Substitutions in a minibinder against the Antitoxin SocA-like Panacea domain-containing protein

The target is the Antitoxin SocA-like Panacea domain-containing protein: MSMRKLADHIIAVAQENSLPITNLQLQKVMYFVIKFAKQENLIDLDQLNEIYDDKFQVWAYGPVIKKEYARFKKFASEPIVGDFQVSKEYRVFDDFIVELLNVSVFTLVDLSHRVPFWAKNKKKIHGFRSEVTYTLDDI

The starting binder is a 66-residue minibinder: HLTRAEYENDILARFHWGFVLQEIMEEYGASEEEIESFIKQFEAVPKPEDLEAYVERAEAILEASQ

Structure prediction before any mutation:
Amino acid sequence: MSMRKLADHIIAVAQENSLPITNLQLQKVMYFVIKFAKQENLIDLDQLNEIYDDKFQVWAYGPVIKKEYARFKKFASEPIVGDFQVSKEYRVFDDFIVELLNVSVFTLVDLSHRVPFWAKNKKKIHGFRSEVTYTLDDI
Amino acid sequence: HLTRAEYENDILARFHWGFVLQEIMEEYGASEEEIESFIKQFEAVPKPEDLEAYVERAEAILEASQ
Repeated sequence: MSMRKLADHIIAVAQENSLPITNLQLQKVMYFVIKFAKQENLIDLDQLNEIYDDKFQVWAYGPVIKKEYARFKKFASEPIVGDFQVSKEYRVFDDFIVELLNVSVFTLVDLSHRVPFWAKNKKKIHGFRSEVTYTLDDI
Repeated sequence: HLTRAEYENDILARFHWGFVLQEIMEEYGASEEEIESFIKQFEAVPKPEDLEAYVERAEAILEASQ
């Protein structure tokens, strides 16, 4: 279990549903999936801690996992293409992932800006990003 | 009036080019004042298709200041 495998799963689900997914959308969908899992107690805390092995940072366009941003930077603003593996343990999120991919990316960014941790720490952004990280409690 | 597709294309382009600009500013060690200036100008670029040219110009300015 890992955030990298979660990212791959989200892209694979998008492809299964013939939905395009961009890097920015991926970052928002990963964030809201973890937030949803936490809020709904869909995954226990020990499993969440194991999954959350790479932390979101406070960036201008909302929370971003820097390593995953870097992995998909090559697609620029275009949809991500390629082969991506689903993870059985993440299948519980499939319907929510599809729902999020049908919300405009502008709306997802706006919603992420309304989370208290982002709002509190946005002043620490220098340029377009900061090194400020989210704990699971901060999501 | 921008359509939903135009708003989405705009934010996607700004996400990409904004972080390209960020990486350039970090690579060249831009001062806090320079960073604020480049960000303000970047945000003032009206059309997303013009963002790449702005970032290239910002890089040239930073390179010349070395």

Every structure and effect reported here rests on computational prediction rather than measurement.

Round 1 changes Leu12 to Asn in the binder's first helix, where the leucine lies against target Thr22, Leu24 and Val105. The substitution greatly improves predicted affinity, and this variant becomes the parent sequence, the basis for further changes. Asn12 hydrogen bonds to target Thr22 and touches Ser77, which suggests that a short polar side chain suits this hydroxyl-bearing patch.

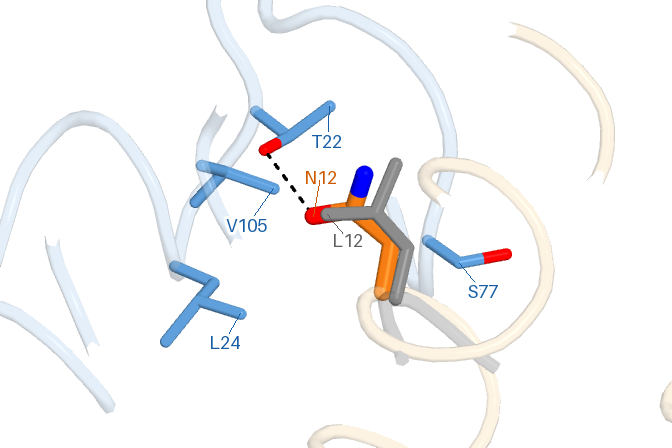
Leu12 to Asn, with the old side chain in gray, the new one in orange, and target Thr22, Leu24, Ser77 and Val105 in blue. Only one of the repeated predictions is pictured each time, with dashes for its possible hydrogen bonds; the discussion ignores those that don't recur across predictions.

Round 2 changes Glu32 to Arg and Phe42 to Met in the second helix. Glu32 grazes target His126, and Phe42 rests on target Phe128. Given both substitutions, the binder is expected to bind worse, so the parent sequence stays. Arg32 hydrogen bonds to His126, but Met42 has no lasting contact. Losing the aromatic pairing may outweigh the new bond, though the two effects are not separated.

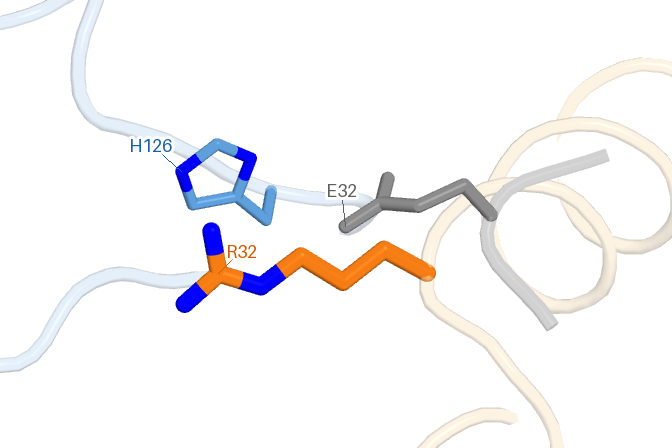
Glu32 to Arg, beside target His126.

Round 3 changes only Phe42 to Leu, again replacing the ring that meets target Phe128. The variant is predicted to associate less readily than the parent sequence and is dropped. Leu42 makes no stable contact, while binder Glu36 gains a hydrogen bond to target His126. Hydrophobicity alone seems insufficient at position 42, where the ring's reach and flat face probably matter.

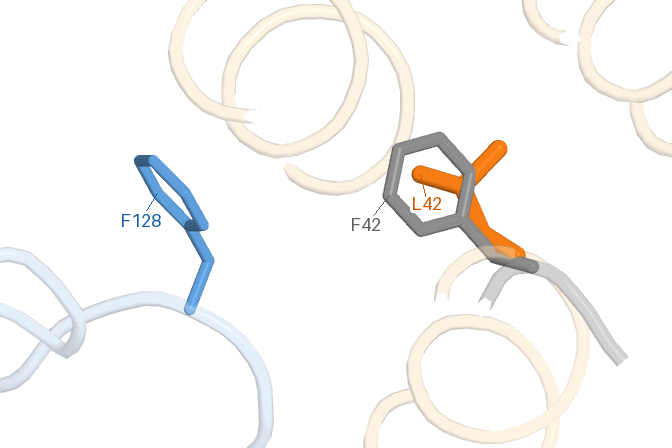
Phe42 to Leu, beside target Phe128.

Round 4 changes His16 to Val in the first helix, where the histidine touches target Ala76. Against the parent sequence, predicted binding is far weaker, and His16 stays. Valine still touches Ala76, but binder Arg4 loses its hold on target Asn102 and Ser104. The local contacts do not explain so large a drop; a beta-branched residue may disturb the helix.

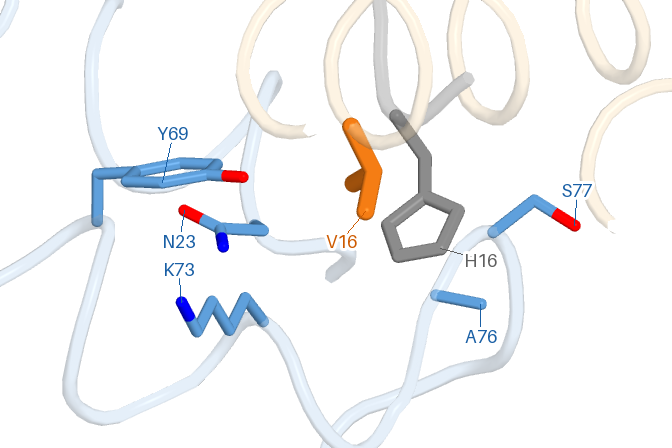
His16 to Val, with target Asn23, Tyr69, Lys73, Ala76 and Ser77.

Round 5 changes Tyr7 to Arg early in the first helix, where the tyrosine has no consistent target partner. Following this substitution, the binder is predicted to bind more strongly, and Arg7 joins the parent sequence. It lies against target Phe106, as binder Arg4 and Glu8 now do, and Glu8 gains a hydrogen bond to the backbone of target Val105. Arginine pairs well with aromatic rings and may help seat this end of the helix.

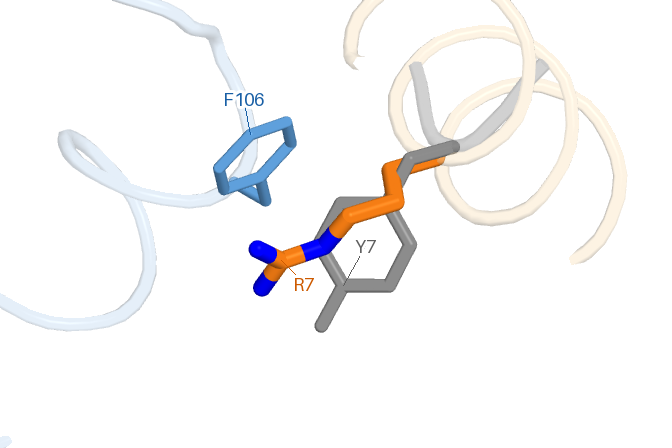
Tyr7 to Arg, beside target Phe106.

Round 6 changes Phe19 to Tyr and Glu32 to His. Phe19, in the first helix, contacts target Trp59, Tyr69 and Arg129, while Glu32 hydrogen bonds to target His126 in the current model. The pair leaves predicted affinity about as it is and is not kept. Tyr19 adds hydrogen bonds to the target backbone at Ala60, Tyr61 and Phe128, whereas His32 touches His126 without a hydrogen bond. The effects may cancel, or both may be small.

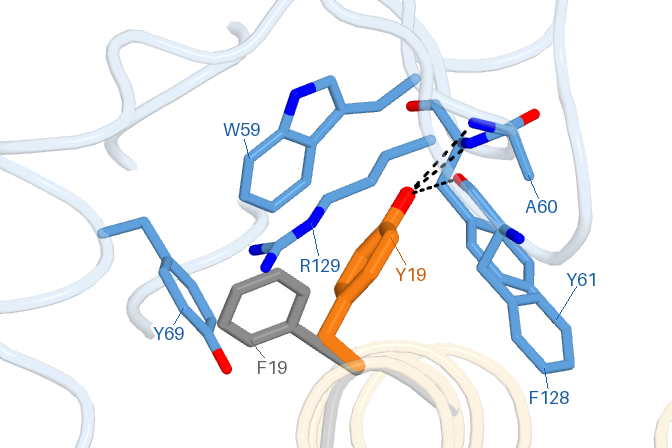
Phe19 to Tyr, among target Trp59, Ala60, Tyr61, Tyr69, Phe128 and Arg129.

Round 7 changes Phe19 to Arg, removing the ring from beside target Trp59, Tyr69 and Arg129. With this substitution the binder is expected to bind far worse, and the parent sequence stands. Arg19 sits against target Tyr69 and Lys73, and binder Glu23 loses its salt bridge to that lysine. Repulsion between the positive charges is the likely cause.

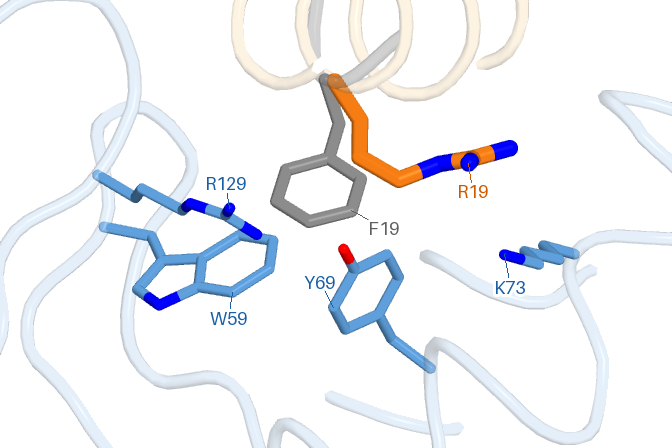
Phe19 to Arg, with target Trp59, Tyr69, Lys73 and Arg129.

Round 8 changes Arg7 to Val and Arg14 to Tyr in the first helix, where the arginines touch target Phe106 and Tyr61, respectively. The variant is predicted to associate much less readily and is set aside. Val7 still meets Phe106, Tyr14 only brushes Tyr61, and binder Arg4 loses target Asn102, Ser104 and Phe106. A loosened helix end could explain the drop, but neither substitution can be singled out.

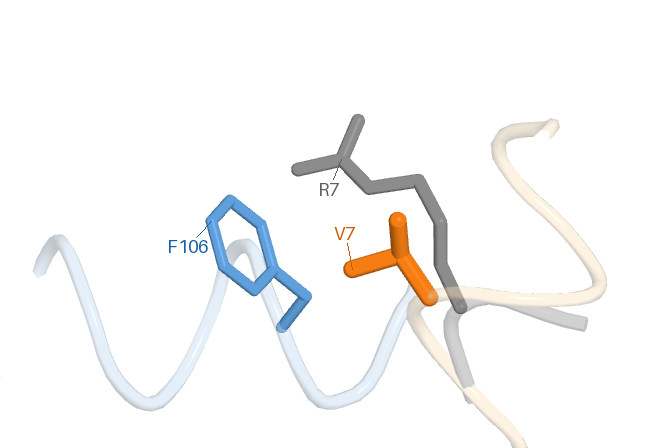
Arg7 to Val, beside target Phe106.

Round 9 changes Arg4 to Glu at the start of the first helix. The arginine hydrogen bonds to the backbone of target Asn102 and lies along Ser104 and Phe106. Compared with the parent sequence, modelled binding is weaker, so Arg4 stays. Glu4 only skims Ser104, probably because it is shorter and cannot donate a hydrogen bond to a backbone carbonyl.

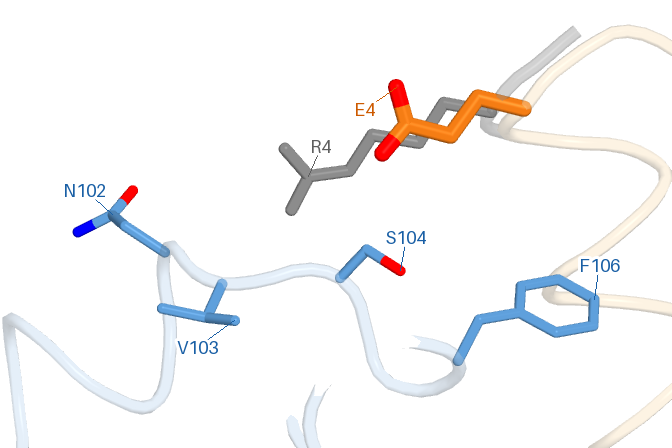
Arg4 to Glu, with target Asn102, Val103, Ser104 and Phe106.

Round 10 changes Arg7 to Ser, shortening a side chain that rests on target Phe106. After the substitution, the binder is predicted to bind more weakly, and Arg7 is retained. Serine still touches Phe106, but binder Arg4 and Glu8 lose their hydrogen bonds to the target backbone. Arginine's value here may lie in supporting its neighbors.

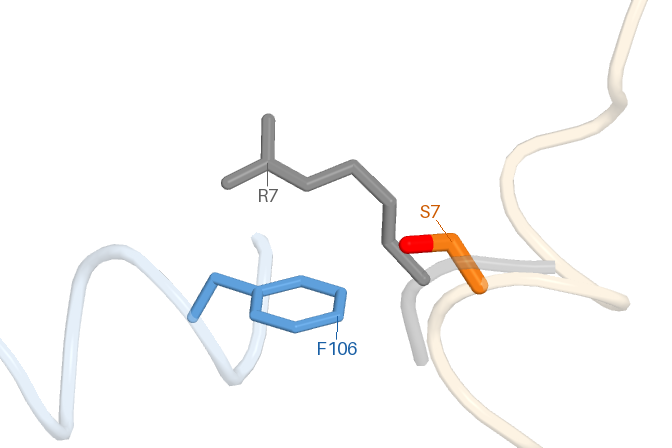
Arg7 to Ser, beside target Phe106.

Round 11 changes Asn12 to Gln and Glu32 to Tyr. Asn12 hydrogen bonds to target Thr22 and touches Ser77, and Glu32 hydrogen bonds to target His126. The pair sharply weakens predicted affinity and is discarded. Gln12 keeps the Thr22 bond but trades Ser77 for target Val105, Tyr32 merely rests on His126, and binder Arg4 loses its contacts. The longer amide may displace the first helix, although Tyr32 could also contribute.

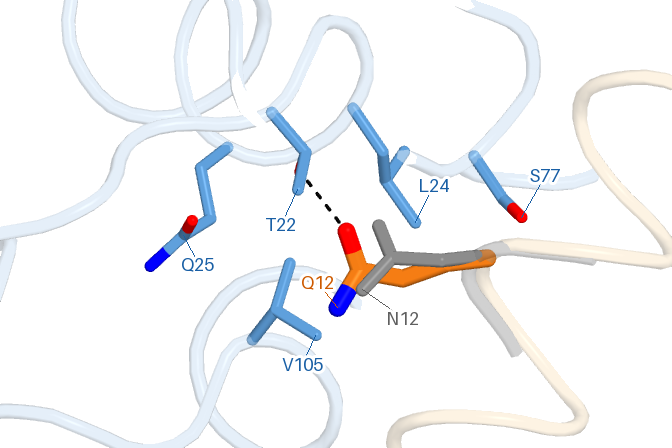
Asn12 to Gln, with target Thr22, Leu24, Gln25, Ser77 and Val105.

Round 12 changes Ala13 to Val and Phe19 to Asn in the first helix. Ala13 scarcely reaches target Ser77, and Phe19 contacts target Trp59, Tyr69 and Arg129. Given both, the binder is expected to bind better, and they enter the parent sequence. Val13 settles against Ser77, while Asn19 keeps both aromatic contacts and hydrogen bonds to Arg129. That arginine gains contact with binder Glu23 and loses its salt bridge to binder Glu26. The gain could come from closer packing, the new hydrogen bond, or both.

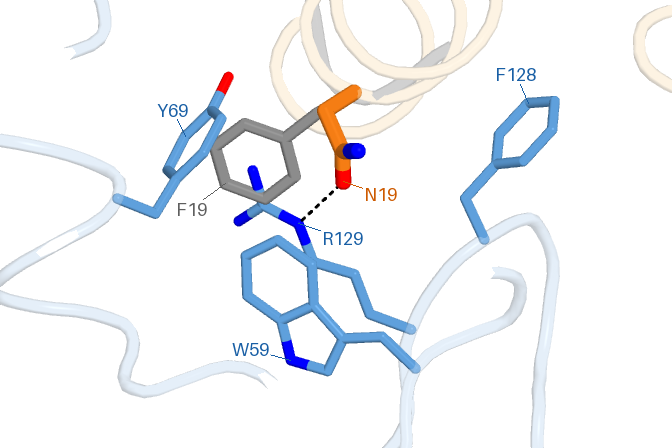
Phe19 to Asn, with target Trp59, Tyr69, Phe128 and Arg129.

Round 13 changes Glu32 to Asp, where the glutamate now only grazes target His126. The variant is predicted to associate about as readily as the parent sequence, which stays in place. Asp32 has no persistent contact, suggesting that this peripheral interaction contributes little.

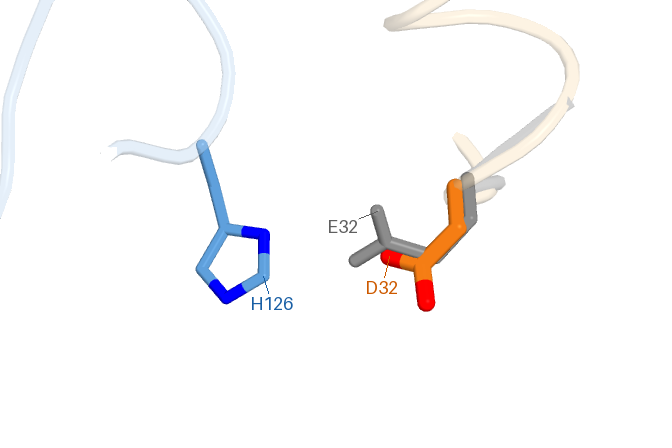
Glu32 to Asp, beside target His126.

Round 14 changes Glu8 to Asn and Phe42 to Asp. Glu8 lies along target Ser104, Val105 and Phe106 and hydrogen bonds to the Val105 backbone, while Phe42 meets target Phe128. Relative to the parent sequence, computed binding is far weaker, and neither is kept. Asn8 hardly reaches those three residues, and Asp42 has no stable partner. Both helices appear to lose a foothold, though the share of each is unknown.

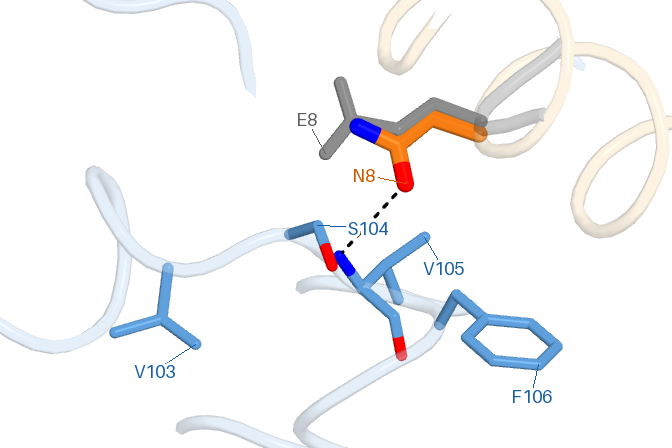
Glu8 to Asn, with target Val103, Ser104, Val105 and Phe106.

Round 15 changes Gln22 to Tyr late in the first helix. The glutamine hydrogen bonds to the target backbone at His126 and Phe128 and leans on Phe128 and Arg129. Following the substitution, predicted binding is about as strong as before, and Gln22 stays. Tyr22 keeps the packing without the hydrogen bonds, and Phe128 touches binder Asn19 instead of Phe42. Contacts gained elsewhere may offset the lost bonds.

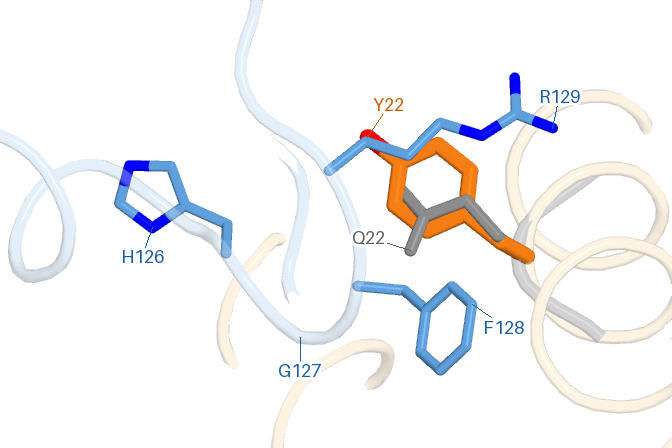
Gln22 to Tyr, with target His126, Gly127, Phe128 and Arg129.

Round 16 changes Arg14 to Met, where the arginine now makes only glancing contact with target Tyr61. The substitution weakens predicted affinity and is not adopted. Met14 sits more fully on Tyr61, but binder Arg4, Arg7 and Glu8 all lose target Phe106. The local gain seems to come at the expense of the helix's first turns.

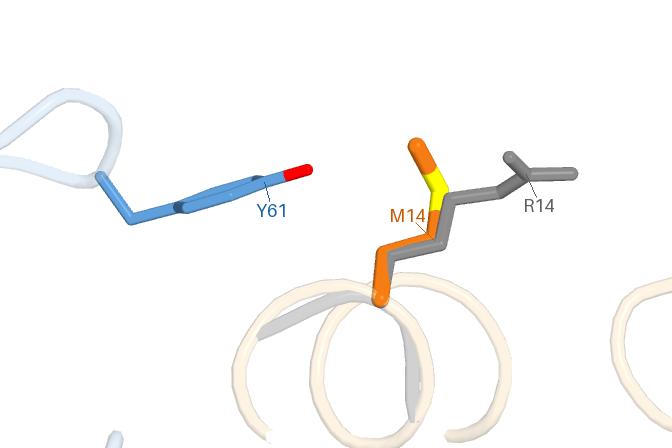
Arg14 to Met, beside target Tyr61.

The best design is the one from round 12, which carries Tyr7 to Arg, Leu12 to Asn, Ala13 to Val and Phe19 to Asn. Its interface is confidently modelled, and it is predicted to bind far better than the starting binder.

Its sequence is: HLTRAERENDINVRFHWGNVLQEIMEEYGASEEEIESFIKQFEAVPKPEDLEAYVERAEAILEASQ

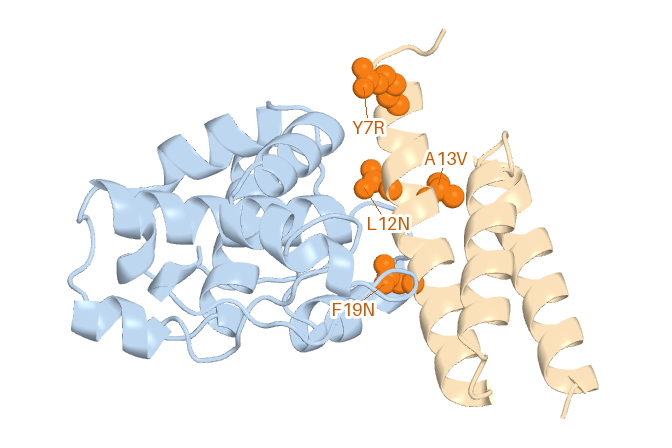
The whole final complex, with the target in pale blue, the binder in pale orange, and side chains that differ from the start as orange spheres.

Against this target, the predictions favor a first helix anchored by binder Arg4, Arg7 and Glu8 on the target stretch from Asn102 to Phe106, where many of the weaker variants lose contacts. They favor a short amide at binder position 12, bonded to target Thr22, and histidine over valine at 16. Val13 and Asn19 are favored as a pair, and position 42 does best with an aromatic ring against target Phe128. In the final model, binder Ile11 and Phe15 cover the hydrophobic surface around target Leu24 and Tyr61, and binder Glu23 forms salt bridges with target Lys73 and Arg129, though none of these three binder positions is varied.

Binder positions 22 and 32 appear more tolerant, accepting Tyr and Asp respectively. The predictions disfavor a positive charge at 19 near target Lys73, an acid at 4, a small side chain at 7, methionine at 14, and loss of the ring at 42.